Tuning an antibody Fv against the sigma factor SigE

The target is ECF RNA polymerase sigma factor SigE from Parabacteroides: MPAYHDNESDTDVLKDFSEILFSNEETIPSPETEYLRSLVWTELEIALAELPPEQQEIFELTELDGILVKEISKTTGVSVNTLLSRKHYAVEHLRKRLAGLYQDILYS

The starting binder is an antibody Fv: VH: EVQLQQSGAELVKPGASVKLSCTASGFTFTTHYMHWVKQRPEQGLEWIGRIFPGVGKTKYDPKFQGKATITADTSSNTAYLQLSSLTSEDTAVYYCARGIYLDYWGQGTTLTVSS VL: DIVLTQSQKFMSTSVGDRVSVTCKASQNIVNTLAWYQQKPGQSPKALIYSATNRYSGVPDRFTGSGSGTDFTLTISNVQSEDLAEYFCQQHGPFSATFGGGTKLEIK

Predicted complex (target, then binder):
């Protein structure tokens, strides 16, 4: 969850997709729910693969694996500022790349 | 220059375990994924898994969960693949490769599992 | 899961010819595809990333093309040292998926 976004002027596409991908199954799965999850996973996988390696790496380690930027900086020797910059570009790419799918889900 | 030097050929009996190594030079080891890939003549290339050595985070293909264990030693710039409970299906050439794009590959280690 | 299919397992050609190796993805992968060359007795060598980009040191007679689901590695002016097996691979964060390979023989 980004701490910098207190003004919700932009759509939180990545948060909504995260809830689709990682929500616990409290209810009986349906064909529609399974299709939606698969669609979101496939699009995320491809969108991440479009990124430069360093941007792909930092997004995976922080957002998918839950590792703190400070920890990554300490063990790799890459500055926190550089890691945050890479993550910013990755997040912006994903928001743009996934925006069309988000609209289709909302208004279909 | 980027180099990945793998350990020598292994001949082992079924049921045993083996640990293969891949020593990196020419780049910063802690900032690149290291992958392990299995090759058999009729089965092609199969991805086993990867590690990010700077953090130690691993990911495996489900087919290799419980079979393979990937580790890294950042003081020696070496990645390891441990294979347990060996069977004839584990007879293969094993490669290490660097980075998300697998842009540099080691020379391969031949593992033969024979009774 | 993404599946990569190289429908031609074997191809035969002559020095000087132009040959195309194909790879089909089971779903749209945009341009996230790489090509590798493996000569007999050697490890794979990276040729192409992101469908069309040659790595440094790869001869310009090797050309990657395609996007979406249909990808092609074209070798123009084939040389005897191009005797190898060629693999496609989808590069992504969750796994490395390889095509089954295409063995190129040179008469």
């Amino acid at each position: 969850m980004p701490a910098y976004h207190d003004n919700e002027s932009d759509t939180d596409v990545l948060k909504d997709f995260s809830e689709i991908l990682f929500s616990n199954e409290e209810t009986i799965p349906s064909p529609e729910t399974e299709y939606l999850r698969s669609l979101v996973w496939t699009e995320l996988e491809i969108a991440l693969a479009e990124l430069p390696p360093e941007q792909q790496e930092i997004f995976e380690l922080t957002e998918l694996d839950g590792i703190l930027v400070k920890e990554i900086s300490k063990t790799t020797g890459v500055s926190v500022n550089t890691l945050l910059s890479r993550k910013h570009y990755a997040v912006e790419h994903l928001r743009k790349r996934l925006a069309g799918l988000y609209q289709d889900i909302l208004y279909s | 220059e980027v180099q990945l030097q793998q350990s020598g050929a292994e001949l082992v009996k079924p049921g045993a375990s083996v640990k293969l190594s891949c020593t990196a030079s020419g780049f910063t080891f802690t900032t690149h994924y290291m992958h392990w890939v299995k090759q058999r003549p009729e089965q092609g290339l199969e991805w086993i898994g990867r590690i990010f050595p700077g953090v130690g985070k691993t990911k495996y293909d489900p087919k290799f969960q419980g079979k393979a264990t990937i580790t890294a030693d950042t003081s020696s710039n070496t990645a390891y693949l441990q294979l347990s409970s060996l069977t004839s299906e584990d007879t293969a050439v094993y490669y290490c490769a660097r980075g998300i794009y697998l842009d540099y590959w080691g020379q391969g280690t031949t593992l033969t599992v024979s009774s | 899961d993404i599946v990569l299919t190289q429908s031609q397992k074997f191809m035969s050609t002559s020095v000087g010819d132009r040959v195309s190796v194909t790879c089909k993805a089971s779903q749209n992968i945009v341009n996230t595809l790489a090509w590798y060359q493996q000569k007999p007795g050697q490890s794979p060598k990276a040729l192409i990333y992101s469908a069309t980009n040659r790595y440094s040191g790869v001869p310009d007679r090797f050309t990657g093309s395609g996007s979406g689901t249909d990808f092609t590695l074209t070798i123009s002016n084939v040389q005897s040292e191009d005797l190898a097996e060629y693999f496609c691979q989808q590069h992504g964060p969750f796994s490395a998926t390889f095509g089954g390979g295409t063995k190129l023989e040179i008469k």

The site is mostly helical, mixing acidic SigE residues (Glu45, Glu50, Glu57, Glu60, Asp65) with nonpolar ones (Trp41, Ala49, Pro53, Leu61, Leu64, Ile67). Binder residues are marked VH or VL, and unmarked residues belong to SigE. Numbering is sequential along each chain. All structures and binding changes here are computational predictions, not observations.

Q: What does VH p.Ile100Thr + VL p.Thr32Met + VL p.Phe94Leu do? VH Ile100 touches Pro53, Gln56 and Glu57; VL Thr32 meets Ala49 and Glu50; VL Phe94 lies against Trp41, Glu45, Leu48 and Leu64.

A: The design ranks far worse than the start. It has no reliable bound structure, so contacts cannot show which change is responsible.

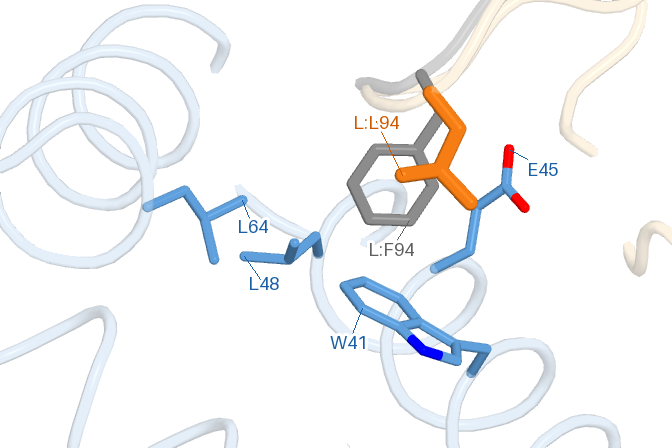
VL p.Phe94Leu, old side chain gray and new orange, with SigE Trp41, Glu45, Leu48 and Leu64 in blue. In every panel, a dashed line is a polar contact in that particular model; a bond that most other predictions lack is treated as absent in the text.

Q: What about VH p.Arg50Asn + VH p.Tyr101Leu + VL p.Asn31Thr + VL p.Phe94Leu? VH Arg50 forms a salt bridge with Glu60, VH Tyr101 rests on Pro53, VL Asn31 grazes Glu50, and VL Phe94 covers the Trp41 patch.

A: A large predicted loss follows, with the binder's placement uncertain. Removing a positive partner for Glu60 may contribute.

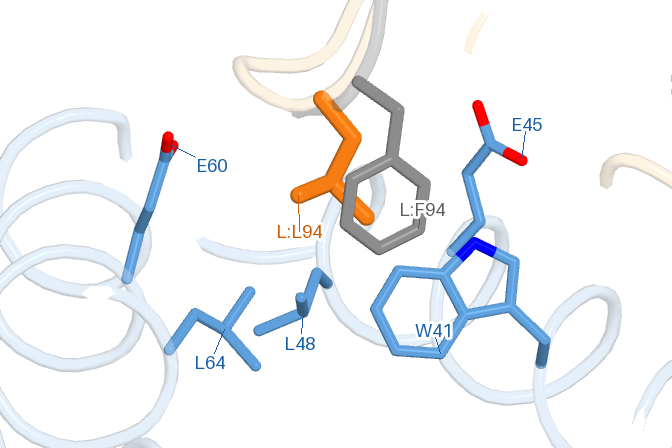
VL p.Phe94Leu with SigE Trp41, Glu45, Leu48, Glu60 and Leu64.

Q: How does VH p.Gly54Arg + VL p.Gln27Arg + VL p.Phe94Trp fare? The VH Gly54 backbone hydrogen-bonds to Thr75, VL Gln27 brushes Thr42, and VL Phe94 sits against the Trp41 patch.

A: It ranks far worse and yields no dependable pose. Every replacement is larger, so crowding is one possible cause.

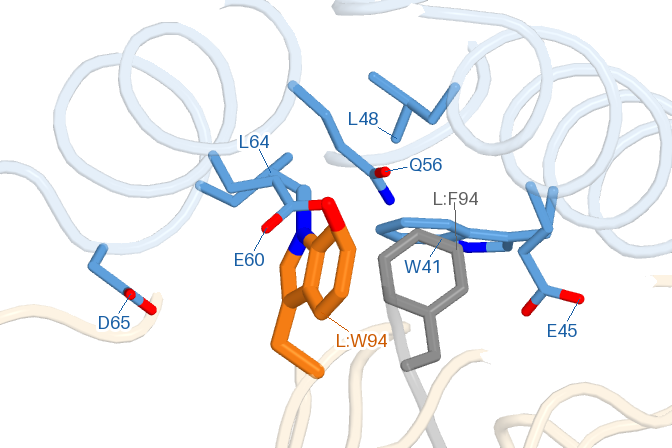
VL p.Phe94Trp amid SigE residues including Trp41, Glu45, Leu48 and Leu64.

Q: What comes of VH p.Ile100Thr + VH p.Tyr101Arg + VL p.Phe94Leu? Both old CDR-H3 residues touch Pro53, VH Ile100 also meets Gln56 and Glu57, and VL Phe94 occupies the Trp41 patch.

A: This ranks better and becomes the parent sequence, the basis for further changes. VH Thr100 keeps Pro53 and Gln56 and hydrogen-bonds to Glu57, VH Arg101 still meets Pro53, and VL Leu94 retains Trp41 and Glu45. VH Phe52 loses Glu57. A hydroxyl and a positive charge plausibly suit this acidic surface, though no change is isolated.

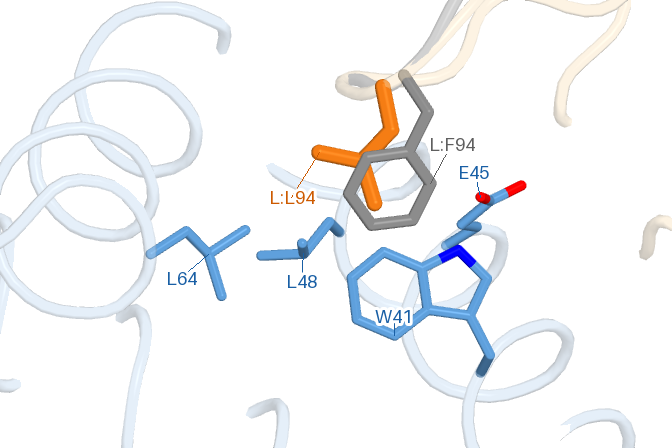
VL p.Phe94Leu beside SigE Trp41, Glu45, Leu48 and Leu64.

Q: What happens with VH p.Arg50Asn + VH p.Lys57Asp + VL p.Ile29Trp? VH Arg50 pairs with Glu60, VH Lys57 lies against Asp65, and VL Ile29 just reaches Ile46.

A: The set is predicted to be severely damaging, and no trustworthy complex emerges. Removing positive charges and putting aspartate near Asp65 may cause repulsion.

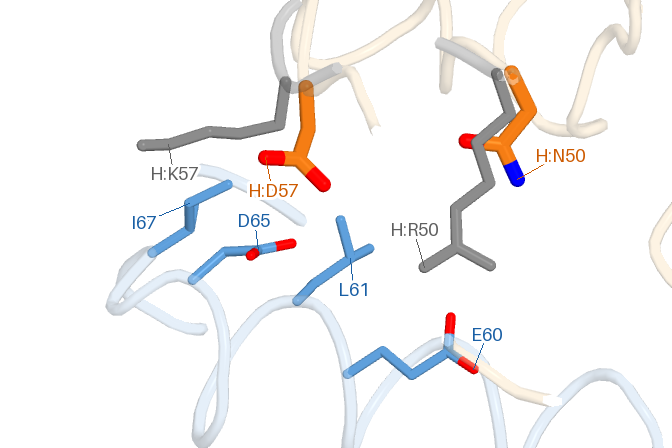
VH p.Lys57Asp + VH p.Arg50Asn with SigE Glu60, Leu61, Asp65 and Ile67.

Q: And VH p.Phe52Tyr + VH p.Lys57Val + VH p.Leu102Met + VL p.Pro93Ser? VH Phe52 touches Leu61 and Thr76, VH Lys57 meets Asp65, and VH Leu102 has no consistent contact. VL Pro93 rests against Glu45, Leu48, Gln56 and Glu60.

A: A predicted gain makes this the new parent sequence. VL Ser93 hydrogen-bonds to Gln56 and Glu60, VH Val57 touches Asp65 and Ile67, and VH Tyr52 meets Glu57 and Leu61, while VH Met102 stays out of steady contact. VL Leu94 picks up Glu60, but VH Arg50 loses its salt bridge and VH Thr100 loses Gln56. The new hydrogen bonds and nonpolar packing may together outweigh those losses.

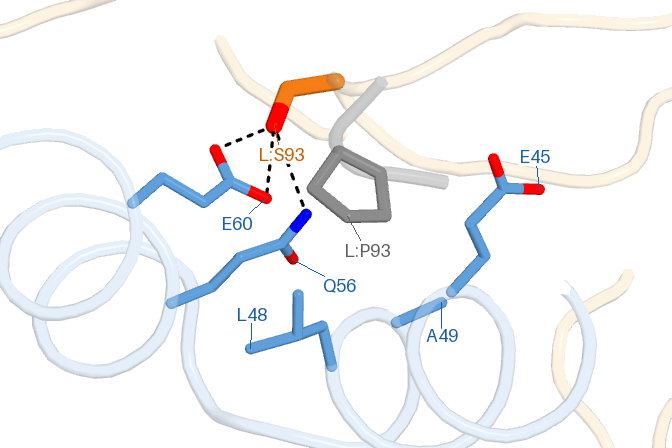
VL p.Pro93Ser with SigE Glu45, Leu48, Ala49, Gln56 and Glu60.

Q: What does VL p.Thr32Met do alone? This CDR-L1 threonine sits against Ala49 and Glu50.

A: It is expected to reduce affinity. Methionine keeps Ala49 but loses Glu50, suggesting that a short polar side chain fits better against this helix.

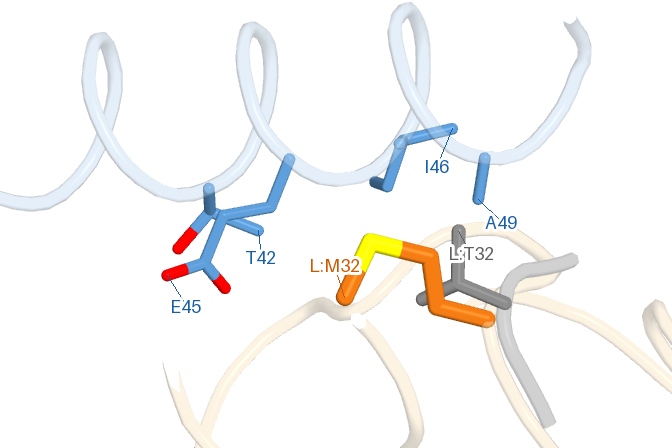
VL p.Thr32Met, the old binder overlaid on the new pose, with SigE Thr42, Glu45, Ile46 and Ala49.

Q: How does VH p.Tyr33Leu + VH p.Tyr52Asn + VH p.Gly54Arg compare? VH Tyr33 touches Glu57 and hydrogen-bonds to Glu60, VH Tyr52 meets Glu57 and Leu61, and the VH Gly54 backbone bonds to Thr75.

A: It ranks far worse, with no convincing placement. Losing both aromatic rings may strip away important packing, although the arginine could also interfere.

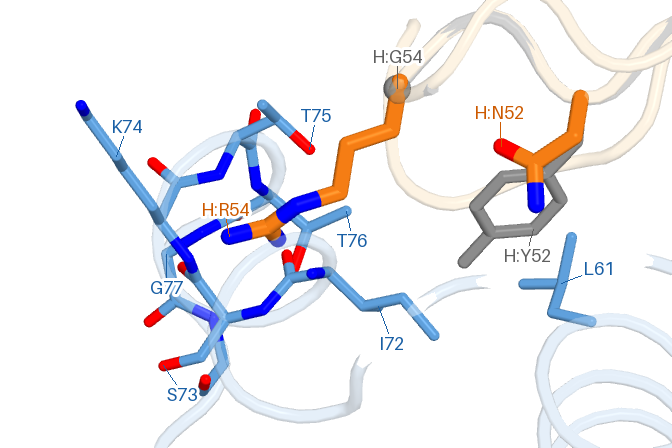
VH p.Tyr52Asn + VH p.Gly54Arg overlaid on the parent sequence's pose, with SigE Leu61 and Ile72 through Val78.

Q: Does VL p.Tyr55His matter? This CDR-L2 tyrosine makes no steady contact with SigE.

A: It is predicted to be tolerated, ranking about the same, and the parent sequence stays. Histidine makes no steady contact either. The bond from VH Thr100 to Glu57 disappears without evident cost.

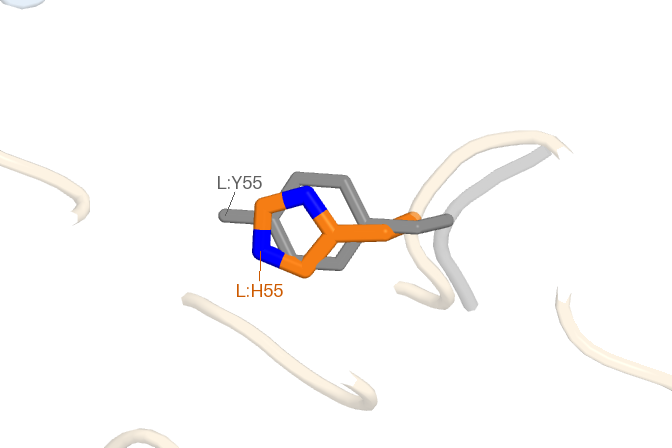
VL p.Tyr55His, with no SigE residue near enough to draw.

Q: What about VH p.Gly54Ser, at the CDR-H2 glycine whose backbone bonds to Thr75?

A: The ranking is essentially unchanged, and glycine is kept. Serine rests against Thr75 without that bond, VH Val55 loses Ile72, and VL Ser95 gains a hydrogen bond to Glu45. These shifts may cancel out.

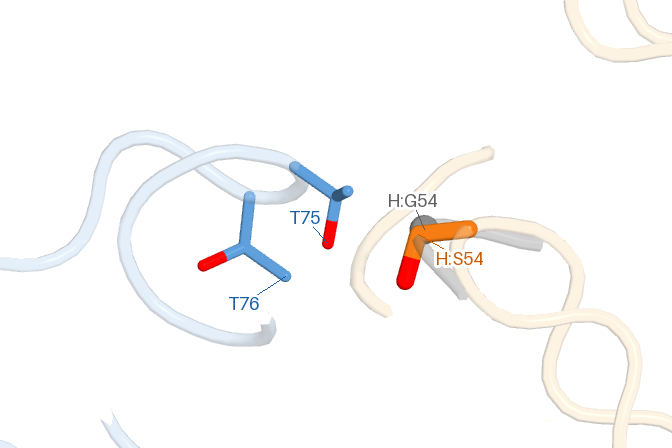
VH p.Gly54Ser beside SigE Thr75 and Thr76.

Q: What follows from VL p.Asn28Ser, where the asparagine only skims Ile46?

A: The prediction is neutral, and the change is not adopted. Serine skims Ile46 too, as might be expected at the interface's edge.

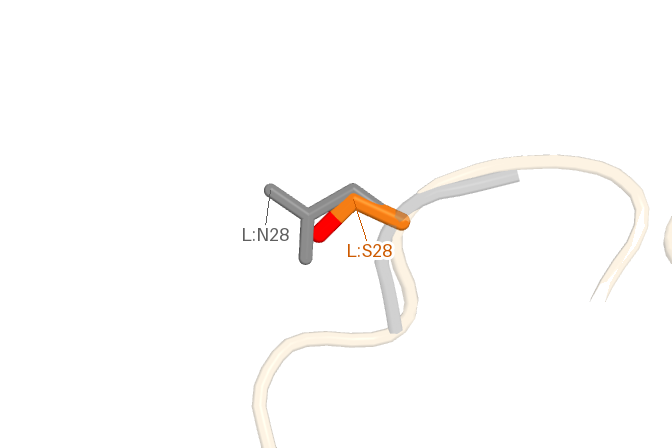
VL p.Asn28Ser, with no SigE residue within drawing range.

Q: How does VL p.His91Gly fare? This CDR-L3 histidine lightly touches Ala49.

A: It is predicted to be advantageous and joins the parent sequence. Glycine has no steady target contact, but VH Val55 gains Ile67 and VL Ser95 bonds to Glu45, while VH Tyr52 loses Glu57. The benefit seems indirect: less bulk or a more flexible backbone may let the loops settle differently.

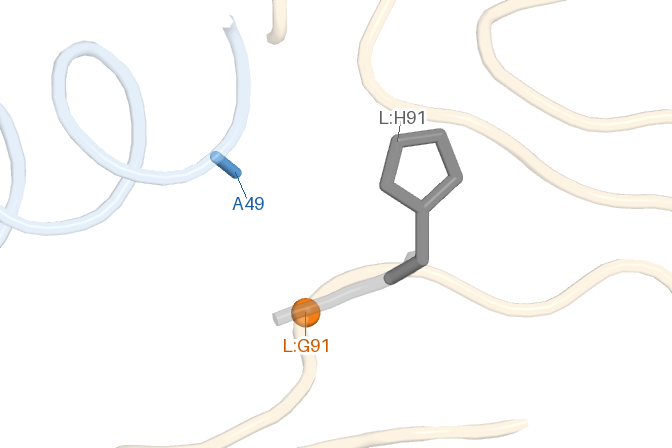
VL p.His91Gly near SigE Ala49.

Q: What of VH p.Tyr33Ser + VH p.Arg101Trp + VL p.Asn28Gly + VL p.Asn31Asp? VH Tyr33 engages Glu57 and Glu60, VH Arg101 meets Pro53, and the VL asparagines graze Ile46 and Glu50, respectively.

A: The design ranks worse. VH Ser33 loses the tyrosine's contacts, while the other replacements keep their partners. VH Arg50 and VH Tyr52 now engage Glu60, and the latter regains Glu57, but VH Gly54, VH Val55 and VH Thr100 lose their links to Thr75, Ile67 and Glu57. The missing tyrosine is a plausible cause, as is a more negative binder facing an acidic site.

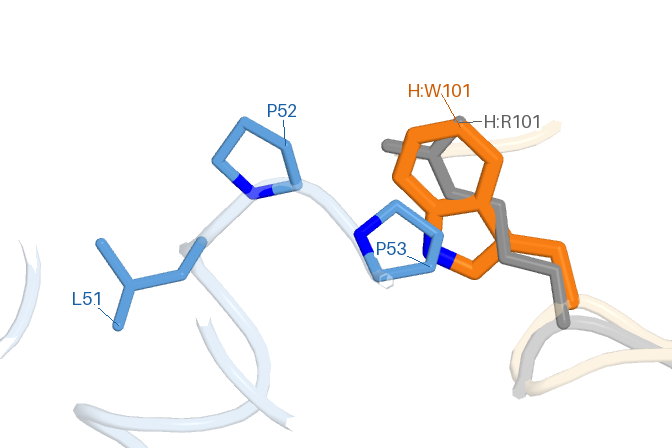
VH p.Arg101Trp with SigE Leu51, Pro52 and Pro53.

Q: What does the reversion VH p.Tyr52Phe do? The tyrosine currently leans on Leu61.

A: It ranks about level, so tyrosine stays. Phenylalanine touches Leu61 and Thr76, suggesting that the hydroxyl is dispensable.

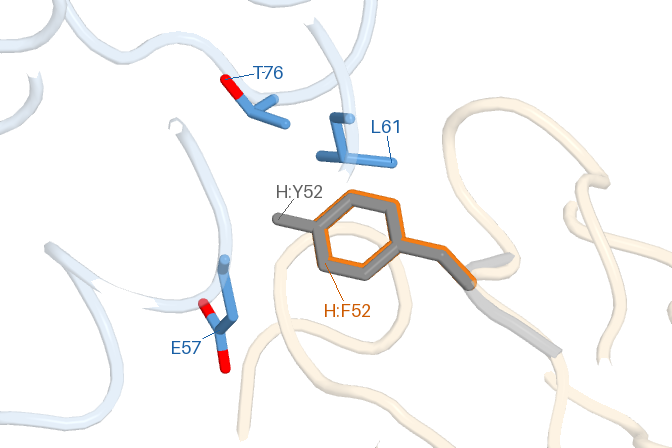
VH p.Tyr52Phe with SigE Glu57, Leu61 and Thr76.

Q: How about VH p.Val57Lys + VH p.Arg101Ala + VL p.Thr32Leu? VH Val57 contacts Asp65 and Ile67, VH Arg101 touches Pro53, and VL Thr32 meets Ala49 and Glu50.

A: This is expected to reduce affinity sharply, and the bound arrangement is uncertain. Leucine may fit poorly at VL 32, as methionine seems to, but either VH change could contribute.

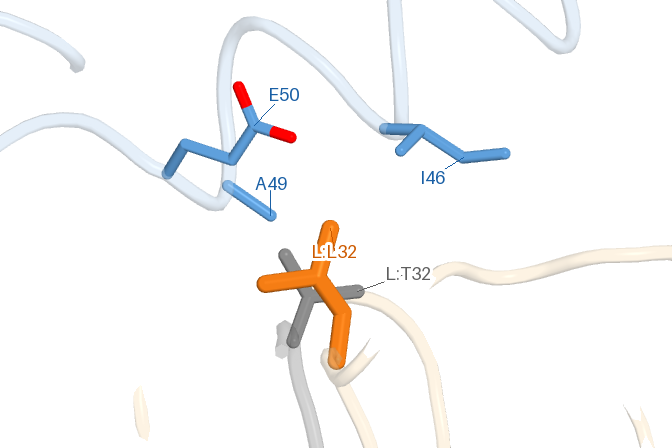
VL p.Thr32Leu with SigE Ile46, Ala49 and Glu50.

Q: What results from VH p.Tyr52Asp + VL p.Val30Ile + VL p.Ser93Lys + VL p.Leu94Arg? VH Tyr52 touches Leu61, VL Val30 meets Glu50, VL Ser93 bonds to Gln56 and Glu60, and VL Leu94 contacts Glu45, Glu60 and Leu64.

A: The predicted loss is large, with no credible pose to inspect. Charges near Leu61 and Leu64 may be costly to bury, and lysine may be too long to reproduce serine's bonds.

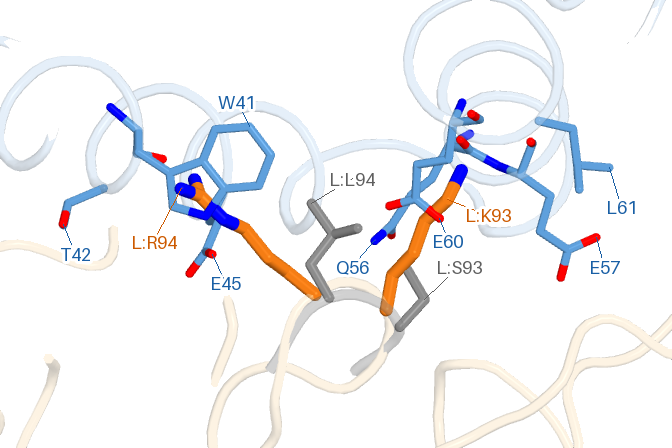
VL p.Leu94Arg + VL p.Ser93Lys overlaid on the parent sequence's pose, with SigE residues including Trp41, Glu45, Gln56 and Glu60.

The best design carries VH p.Phe52Tyr + VH p.Lys57Val + VH p.Ile100Thr + VH p.Tyr101Arg + VH p.Leu102Met + VL p.His91Gly + VL p.Pro93Ser + VL p.Phe94Leu. It ranks far better than the start, with a confidently predicted interface.

Its sequence is: VH: EVQLQQSGAELVKPGASVKLSCTASGFTFTTHYMHWVKQRPEQGLEWIGRIYPGVGVTKYDPKFQGKATITADTSSNTAYLQLSSLTSEDTAVYYCARGTRMDYWGQGTTLTVSS VL: DIVLTQSQKFMSTSVGDRVSVTCKASQNIVNTLAWYQQKPGQSPKALIYSATNRYSGVPDRFTGSGSGTDFTLTISNVQSEDLAEYFCQQGGSLSATFGGGTKLEIK

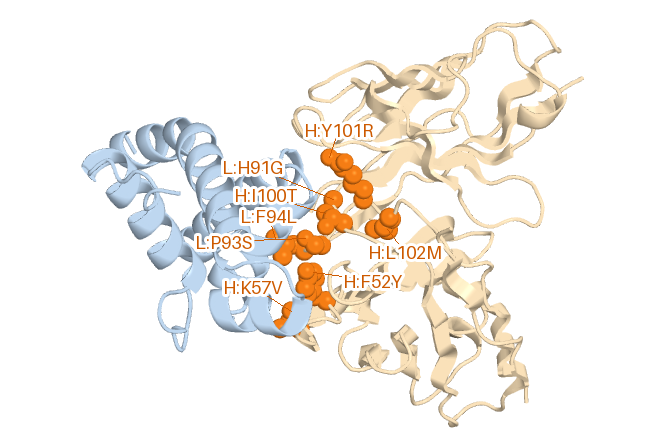
The final complex, with SigE pale blue, the binder pale orange and side chains that differ from the start as orange spheres.

Against SigE, the predictions favor hydroxyl groups facing the acidic helical surface: VH Tyr33 at Glu60, VH Thr100 at Glu57, VL Ser93 at Gln56 and Glu60, and VL Ser95 at Glu45. Packing comes from an aromatic ring at VH 52 on Leu61, valines at VH 55 and 57 around Ile67, VH Arg101 on Pro53 and VL Leu94 by Leu64. Most of these preferences are inferred from contacts and grouped changes.

Single changes give firmer guidance, favoring glycine over histidine at VL 91 and threonine over methionine at VL 32, with either tyrosine or phenylalanine at VH 52. More tentatively, the predictions argue against removing the rings at VH 33 and 52, asparagine at VH 50, arginine at VH 54, added aspartates facing the site, and long charged side chains at VL 93 and 94.